User: The target is deoxyribose-phosphate aldolase from Planctomycetota, and a 75-residue minibinder is the starting parent sequence.
Target sequence: MDLARCIDHTNLNPEAEPAAIDRLVNETIEHDFASACVSGRYVARVAERLDGRTPLTCAVVNFPSGLCKVDVASIEATIACKDGADEIDIVAYIPHLMNADAESARAELSEVIAGARAVRSSVVVKVIVESAYLMKEADAATAEKRIEAACVACRESGADFIKTSTGKHPAGGATMEAIALMKKYGETLKIKAAGGIRTYDDAKRMLDAGADRLGCSSSIAILGQADSAEQA
Starting binder sequence: SRRRDRPVTVEDNREFVRGFLRRVDAGDDLKALVRNVNFRARMRVAILFLSFDPSPESQRLAARAAAAMREIQRQ

The two are predicted to dock like this:
């Protein structure tokens, strides 16, 4: 497995300037990462640069809070896809998942996904569930029910991936325990791990646990560490 | 891996709306169609993008589609 091809190389800094996004794109092309992952303002800029190249354009939607009204999030997804996003990472309304209310979560996610697919029918959809928050200070049975509900909502709304984390929540990012539950209940869903993946050892643990994609900002350092480990 | 396809164009949106309005004009019962989440999203995209296109045909199609959607949803 080629590590770079598993990485969504990410800059979601709220102060990100165009030059920082251009550097992100340069790095994505140079290292052949799976995607460049950016906020909606930069989707068209990134997609233009990546047109005809292997790396994809990934946009976040309803990020990081998941608190936009459903119609607003659906239009955001529409515009990201119109602007050239090949993949979108949508934040779910976390309280539905805290209540293990899979049907309510599915219904809202379906509206957002329909907005994206009305413009680009083949868009890859990843749903961010804030898995560390769902599991924080919960007994094992409650944490499991919440992750199961998240998996059901993702699968039944037509998402392609379940994604652990925004990387912005104080409860933390990806964990081995969340990935194990996502594998147990995800069926055909792919898994993206994000939040707190800073070293090659972090990345390797997530991939070994079953993640199919990694959301990283320290991607070049991770690759450098991987090269050193392979040469040892 | 996933396929890259092109986003819908202004002409795709015109054709979509024309097809819908033909069924409205024919008197078809469209209530179930209009309640379908994928159809609603596709129509919203079409109306939005046509409303920003300056051609008189696009403006007329957007206005007619919006009115028809409101009427059918009210039923």
């Amino acid at each position: 497995m080629d590590l770079a091809r598993c990485i969504d190389h990410t800059n979601l800094n709220p102060e990100a300037e165009p030059a920082a996004i251009d550097r992100l794109v340069n790095e994505t092309i140079e290292h052949d990462f799976a995607s460049a992952c950016v906020s909606g303002r930069y989707v068209a800029r990134v997609a233009e640069r990546l047109d005809g190249r292997t790396p994809l354009t990934c946009a976040v939607v309803n990020f990081p809070s998941g608190l936009c009204k459903v119609d607003v999030a659906s239009i955001e997804a529409t515009i990201a896809c119109k602007d050239g996003a090949d993949e979108i990472d949508i934040v779910a309304y976390i309280p539905h998942l805290m209540n293990a209310d899979a049907e309510s979560a599915r219904a809202e996610l379906s509206e957002v996904i329909a907005g994206a697919r009305a413009v680009r029918s083949s868009v890859v959809v990843k749903v961010i569930v804030e898995s560390a928050y769902l599991m924080k200070e919960a007994d094992a049975a409650t944490a499991e029910k919440r992750i199961e509900a998240a998996c059901v909502a993702c699968r039944e709304s037509g998402a392609d991936f379940i994604k652990t984390s925004t990387g912005k929540h104080p409860a933390g990012g990806a964990t081995m325990e969340a990935i194990a539950l996502m594998k147990k209940y995800g069926e055909t869903l792919k898994i993206k791990a994000a939040g707190g993946i800073r070293t090659y050892d972090d990345a390797k643990r997530m991939l070994d646990a079953g993640a199919d994609r990694l959301g990283c900002s320290s991607s070049i350092a991770i690759l450098g560490q991987a090269d050193s480990a392979e040469q040892a | 891996s996933r396929r890259r396809d092109r986003p819908v164009t202004v002409e795709d949106n015109r054709e979509f709306v024309r097809g819908f309005l033909r069924r409205v004009d024919a008197g078809d019962d469209l209530k179930a169609l209009v309640r379908n989440v994928n159809f609603r999203a596709r129509m919203r995209v079409a109306i939005l993008f046509l409303s920003f296109d300056p051609s008189p045909e696009s403006q007329r199609l957007a206005a007619r589609a919006a009115a028809a959607m409101r009427e059918i949803q009210r039923q």
Where on the target does this binder sit, and how does it hold on?

Expert: It sits on a surface built mainly from two target helices, one running through Asp71, Ser74, Thr78 and Lys82, the other through Glu111, Ala114, Ala118 and Val119. Loops around Arg53, Asp86, Arg120 and Ser122 border it. The middle is small and fairly nonpolar, with charged residues around it. The binder uses an N-terminal loop (Arg4, Asp5, Pro7, Val8) and its third helix (Val37 to Phe49). In that helix, Arg40 pairs with target Glu111, Arg44 pairs with target Asp71, and Val45 and Phe49 pack against the surface. The structures are models, and whether each change helps or hurts binding is likewise a computed prediction that no experiment has checked.

User: Step 1 is Arg2His, near the start of the N-terminal loop. What does it do?

Expert: Predicted affinity is essentially unchanged, so the parent sequence stays as it is. Arg2 only grazes target Ser122, and His2 has no lasting contact with the target. With so little interaction to lose, a neutral result is unsurprising.

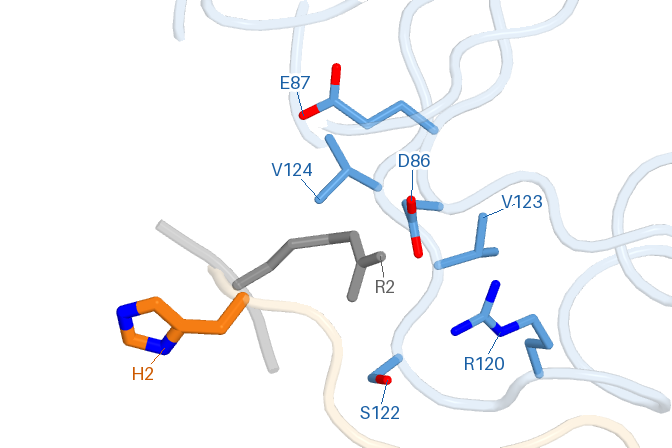
Arg2His, with the old side chain in gray, the new one in orange and target residues including Arg120 and Ser122 in blue. Dashes in these pictures mark polar contacts in a single prediction; the text goes by what most predictions agree on, which may be fewer bonds.

User: Step 2 is Arg40Tyr/Phe49Glu, both on helix 3. How does the pair fare?

Expert: The pair is expected to leave affinity about where it was, and neither mutation is kept. In the parent sequence, Arg40 forms a salt bridge with target Glu111, and Phe49 packs on target Thr78 and Lys82. The model can't place either new side chain reliably, so the contacts don't explain why losing both costs so little. One possibility is that Glu49 gains some attraction to the positive charge of Lys82.

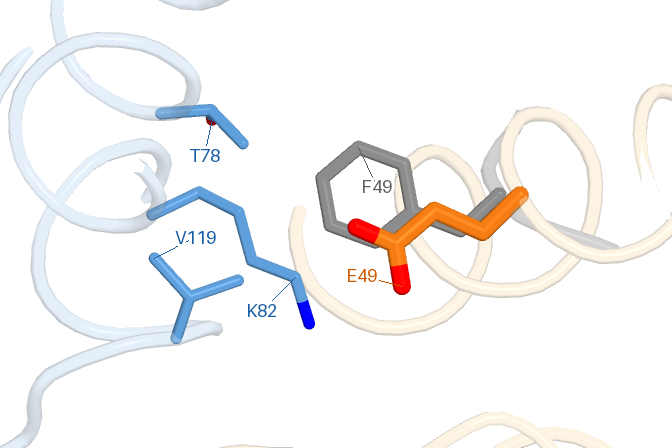
Phe49Glu, shown beside target residues Thr78, Lys82 and Val119.

User: Step 3 is Asp5Phe, in the loop. What is the effect?

Expert: No real change in affinity is predicted, and Asp5 remains. Its backbone hydrogen-bonds to target Arg120, while its side chain hydrogen-bonds to target Ser121 and Ser122. The position of Phe5 is uncertain in the model. Since an aromatic ring can't replace the acid's hydrogen bonds, those bonds may be adding little here.

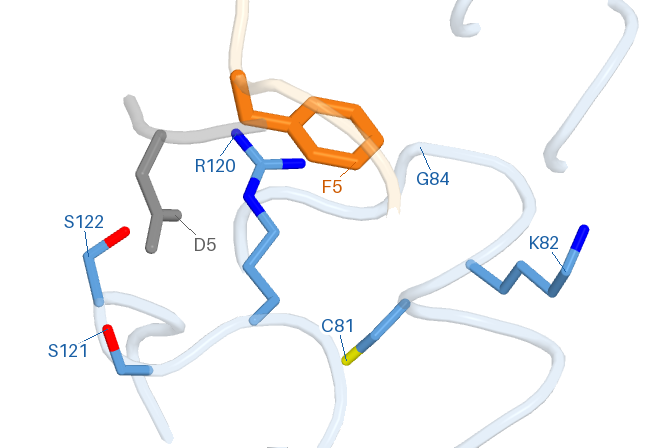
Asp5Phe, shown with target residues Arg120, Ser121 and Ser122.

User: Step 4 is Asp5Asn/Pro7Phe/Ala41Asn, two loop mutations and one on helix 3. What comes of it?

Expert: Predicted affinity is lower, so all three are dropped. Before the change, Asp5 bonds to Arg120, Ser121 and Ser122 of the target, Pro7 packs on its Lys82 and Arg120, and Ala41 packs on its Ala114. None of the replacements has a trustworthy position. Larger side chains at 7 and 41 may crowd a close-fitting surface, but the step doesn't show which mutation is responsible.

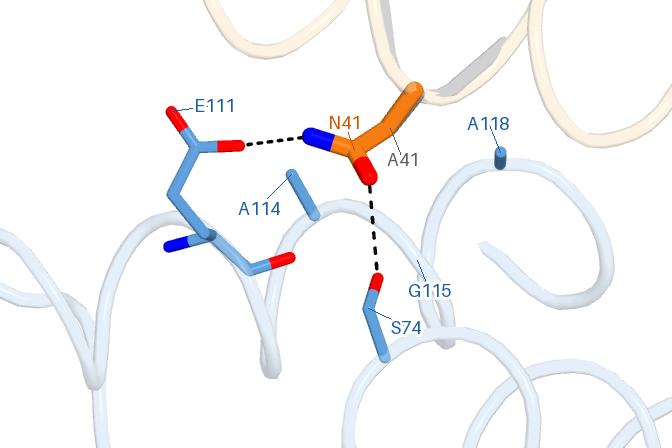
Ala41Asn, shown near target residues Ser74, Glu111, Ala114 and Ala118.

User: Step 5 is Pro7Asn, alone. What happens?

Expert: This mutation is expected to enhance affinity, and Asn7 joins the parent sequence. Pro7 only packs on target Lys82 and Arg120. The Asn7 side chain hydrogen-bonds to the backbone of target Cys81 and to Arg120, and it also packs on Val119. Asp5 loses its bonds to Ser121 in exchange. The likely reason for the gain is polarity: an amide can form hydrogen bonds that proline's side chain can't.

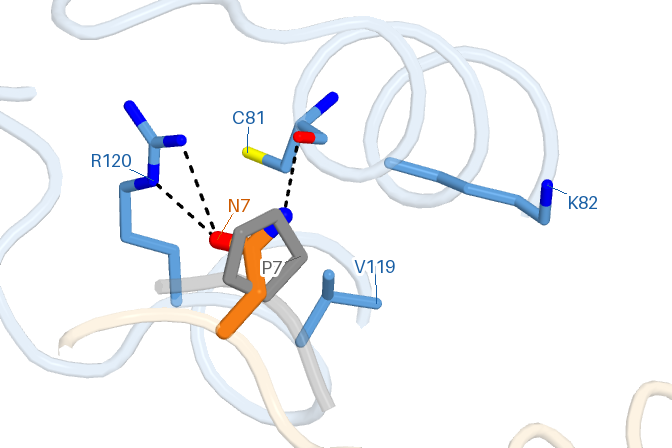
Pro7Asn, shown with target residues Cys81, Lys82, Val119 and Arg120.

User: Step 6 is Asn7Trp/Val45Leu, one in the loop and one on helix 3. And the outcome?

Expert: Predicted affinity is far lower, and the parent sequence keeps Asn7 and Val45. Asn7 brings the hydrogen bonds just described, and Val45 packs on target Thr78, Ala118 and Val119. Neither new side chain is placed with confidence. Tryptophan is much bulkier than asparagine and lacks its amide, which may account for part of the loss, though the two mutations can't be separated.

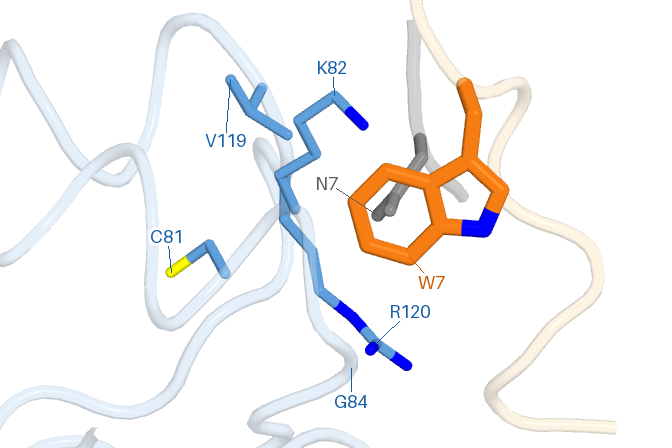
Asn7Trp, shown around target residues Cys81, Lys82, Val119 and Arg120.

User: Step 7 is Arg42Met, in the middle of helix 3. How does it do?

Expert: It is expected to reduce affinity greatly, so Arg42 stays. The only contact listed for Arg42 is packing on target Ala118, and Met42 has no dependable position. Methionine is also long and flexible, so the missing positive charge is the likelier cause. The contacts alone don't account for so large a drop.

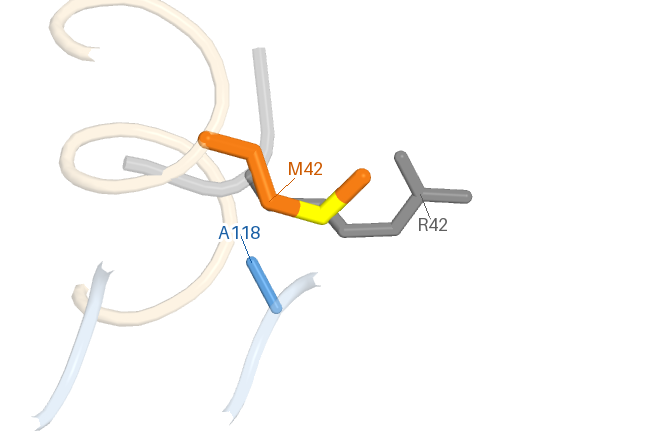
Arg42Met, shown against target residue Ala118.

User: Step 8 is Asn7Asp, back in the loop. What does that change?

Expert: Predicted affinity is lower, and Asn7 is retained. It contacts target Cys81, Val119 and Arg120, whereas the model is unsure where Asp7 goes. The two side chains are nearly the same size, so the probable problem is replacing a neutral amide with a negative charge.

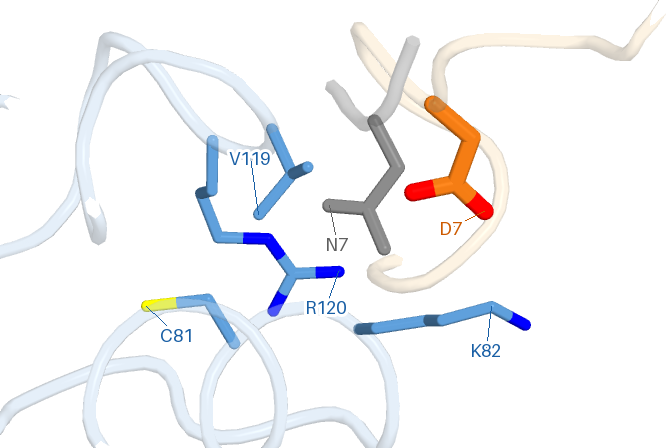
Asn7Asp, shown with target residues Cys81, Lys82, Val119 and Arg120.

User: Step 9 is Arg6Lys/Arg44Lys, in the loop and on helix 3. Does the pair matter?

Expert: Affinity is predicted to hold steady, and both arginines stay. Residue 6 lightly touches target Val119 either way. Arg44 hydrogen-bonds to target Ser74 and packs on Ile75, while Lys44 forms a salt bridge with Asp71 instead. Both mutations preserve positive charge, which plausibly explains the even result.

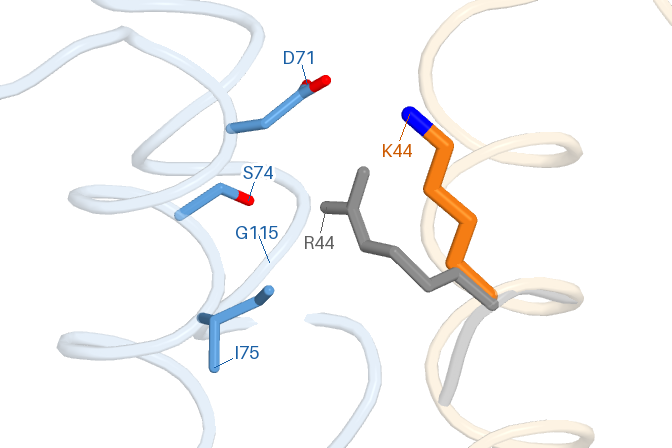
Arg44Lys, shown with target residues Asp71, Ser74 and Ile75.

User: Step 10 is Val37Asn/Arg42Phe/Phe49Trp, all on helix 3. What is predicted?

Expert: A large fall in affinity, so none of the three is carried forward. Val37 packs on target Glu111, Arg42 on Ala118, and Phe49 on Thr78, Lys82 and Val119. All three replacements are poorly defined in the model. Arg42Phe removes the same positive charge as Arg42Met did, which may contribute, but the step can't divide the loss among its mutations.

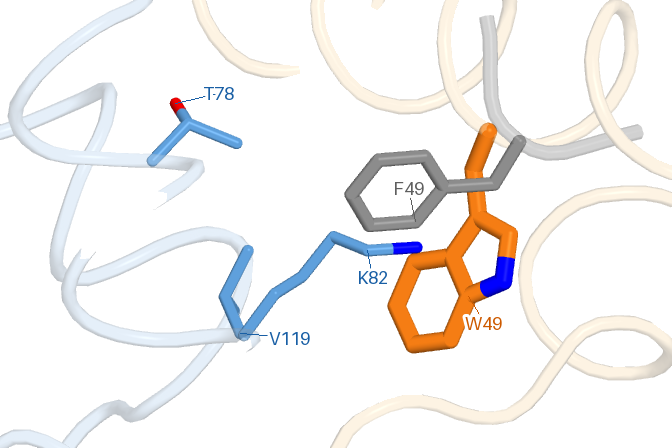
Phe49Trp, shown beside target residues Thr78, Lys82 and Val119.

User: Step 11 is Arg6Lys/Arg40His/Arg42Tyr. Where does that land?

Expert: Much lower in predicted affinity, and the parent sequence is unchanged. Arg40 has its salt bridge with target Glu111, Arg42 packs on Ala118, and Arg6 makes only a slight contact with Val119. No replacement settles into a clear position. Loss of charge at 42 is again a reasonable suspect, though Arg40His could share the blame.

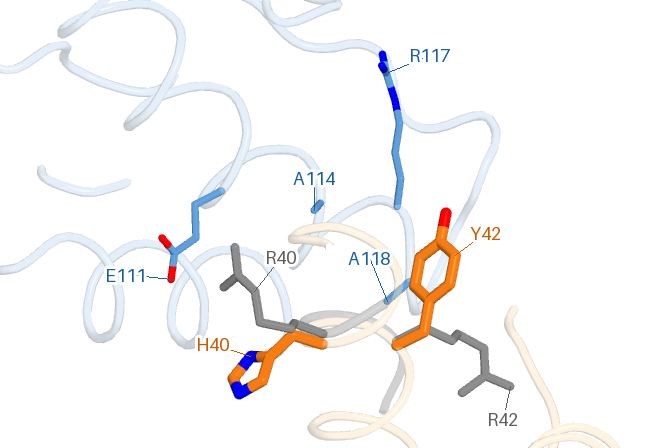
Arg42Tyr and Arg40His, shown near target residues Glu111, Ala114 and Ala118.

User: Step 12 is Asp5Gly/Asn38Thr, one in the loop and one on helix 3. What do they do together?

Expert: Together they are expected to enhance affinity, and both enter the parent sequence. Asp5 has no steady target contact by this point, while the backbone of Gly5 hydrogen-bonds to target Ser122. Residue 38 just brushes Ala114 before and after. Arg4 also gains a hydrogen bond to the backbone of target Leu50. Glycine's small size and flexibility may let the loop settle closer, but the credit can't be assigned to either mutation.

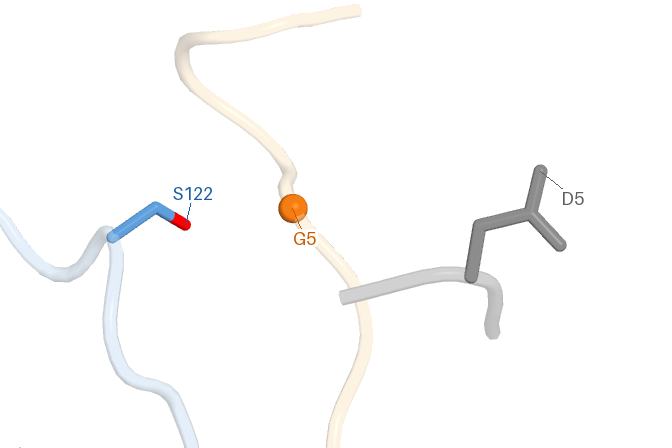
Asp5Gly, shown near target residue Ser122, with the old binder laid onto the new pose.

User: Step 13 is Arg4Lys, in the loop. What is its effect?

Expert: Predicted affinity barely moves, and Arg4 stays for now. Arg4 hydrogen-bonds to the backbone of target Leu50, Arg53 and Pro55, packs on Leu56 and Asp86, and forms a salt bridge with Asp86. Lys4 keeps all of that except the salt bridge, and Gly5 loses its bond to Ser122. The retained positive charge and reach probably explain why so little changes.

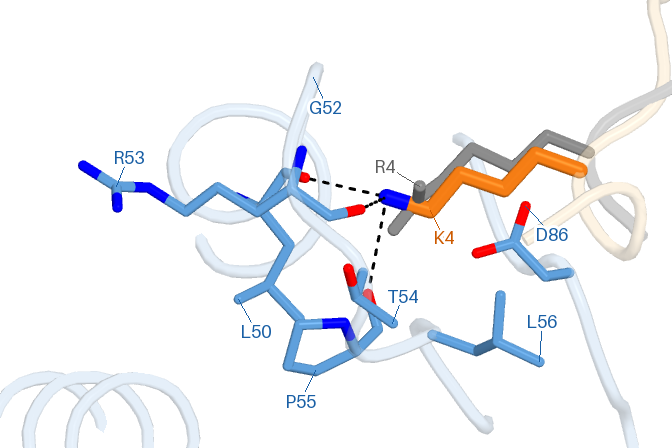
Arg4Lys, shown with target residues Leu50, Arg53, Pro55, Leu56 and Asp86.

User: Step 14 is Arg3Phe/Arg44Glu/Phe49Trp. How does this set fare?

Expert: It is expected to weaken binding severely, so the parent sequence keeps all three original residues. Arg3 packs on target Leu56, Arg44 hydrogen-bonds to Ser74, and Phe49 packs on Thr78, Lys82 and Val119. The new side chains have no reliable placement. Arg44Glu puts a negative charge near target Asp71, so repulsion is a plausible contributor, but the mutations aren't tested apart.

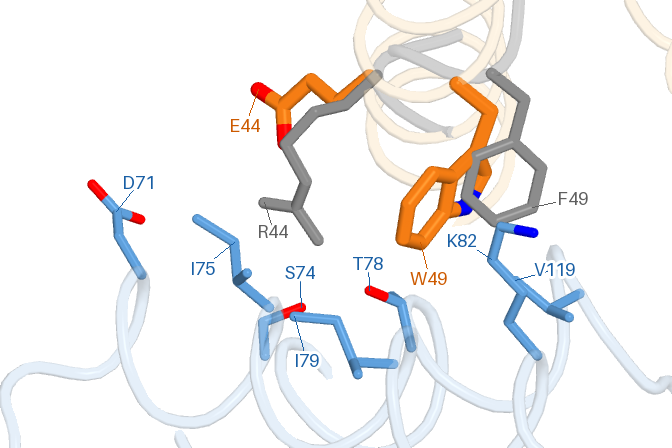
Phe49Trp and Arg44Glu, shown among target residues Asp71, Ser74, Thr78, Lys82 and Val119.

User: Step 15 is Thr38Ile, on helix 3. What does this one do?

Expert: Predicted affinity is far lower, and Thr38 remains. It makes only a glancing contact with target Ala114, so the contacts give no clear reason for such a large effect. Ile38 can't be placed with confidence. It is bulkier than threonine and lacks the hydroxyl, and either difference might matter.

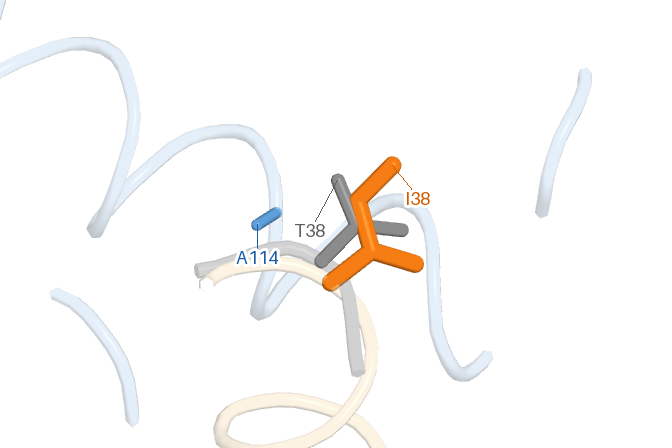
Thr38Ile, shown near target residue Ala114.

User: Step 16 is Arg4Lys/Ala41His/Phe52Gln, bringing back the mutation at 4 with two on helix 3. What results?

Expert: Predicted affinity is higher, and all three mutations are carried forward. Ala41 only packs on target Ala114. His41 hydrogen-bonds to Ser74 and to Glu111, including its backbone, and packs on Ala114 and Gly115. Phe52 has no steady contact, and Gln52 just reaches Lys82. Lys4 gives up the Asp86 salt bridge but keeps its other contacts. Some packing by Asn7 and Phe49 is lost, and Gly5 now bonds to Arg120 instead of Ser122. Since Arg4Lys alone is neutral, the gain probably involves His41's new polar contacts, Gln52, or both.

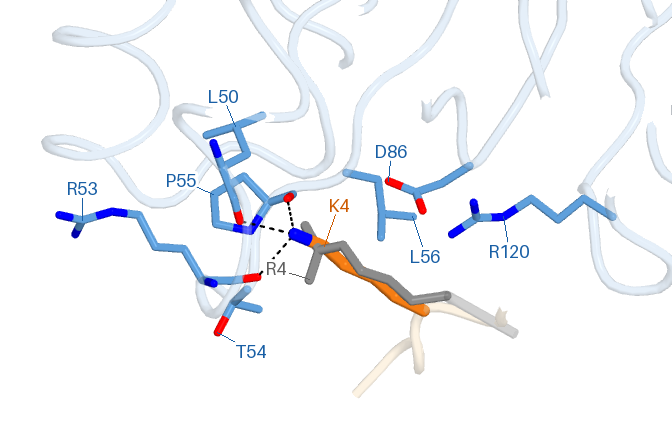
Arg4Lys, shown with target residues Leu50, Arg53, Pro55, Leu56 and Asp86.

User: Step 17 is Val45Ile, on helix 3. What is the outcome?

Expert: It is expected to reduce affinity, so Val45 stays. Val45 packs on target Ala118 and Val119. Ile45 packs on both and adds Thr78, yet His41 loses its hydrogen bond to Ser74. The extra bulk may disturb the neighbouring fit, costing more than the added packing returns.

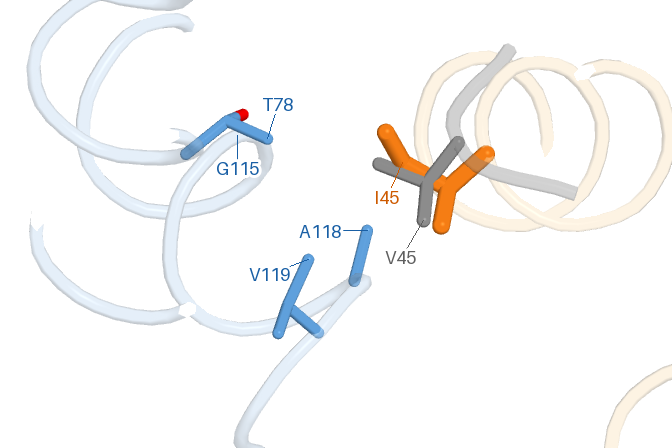
Val45Ile, shown with target residues Thr78, Gly115, Ala118 and Val119.

User: Which sequence is best overall, and how does it compare with the start?

Expert: The best is the parent sequence as it stands after step 16, carrying Arg4Lys/Asp5Gly/Pro7Asn/Asn38Thr/Ala41His/Phe52Gln. Its predicted affinity is far higher than that of the starting design, and its interface is modelled with confidence.
Final binder sequence: SRRKGRNVTVEDNREFVRGFLRRVDAGDDLKALVRNVTFRHRMRVAILFLSQDPSPESQRLAARAAAAMREIQRQ

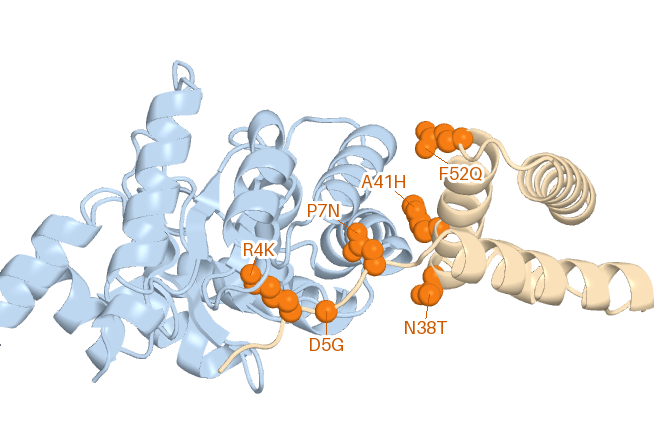
The whole final complex, with the target in pale blue, the binder in pale orange and the side chains that differ from the start as orange spheres.

User: So what does this target want from a binder?

Expert: The predictions favor a polar, positively charged loop beside a helix that fits closely. In the loop, position 4 wants a long positive side chain, and lysine and arginine serve equally well. Position 7 favors asparagine: proline and aspartate are both predicted to be weaker, and phenylalanine and tryptophan appear only in sets that lose affinity. Position 5 is more forgiving, since phenylalanine is neutral there, while glycine arrives as part of a favorable pair.

On the helix, Arg42 is the residue to protect. Methionine alone is very costly, and phenylalanine and tyrosine both occur in sets that fall badly. Position 44 also suits a positive charge, as arginine or lysine, near target Asp71; glutamate there appears only in a failing set. Val45 is best left as valine, because even isoleucine lowers the prediction. Position 38 accepts threonine but not isoleucine. Histidine at 41 looks promising for its polar contacts with Ser74 and Glu111, though it is never tested alone.

Two positions stay open. Arg40 pairs with Glu111 and Phe49 packs near Lys82, yet changing both to tyrosine and glutamate is neutral, so neither looks indispensable. Tryptophan at 49 is still a poor bet, since both sets containing it drop sharply. Overall, the predictions advise against adding bulk where the helix sits close, or removing positive charge from it, just to gain greasy contact.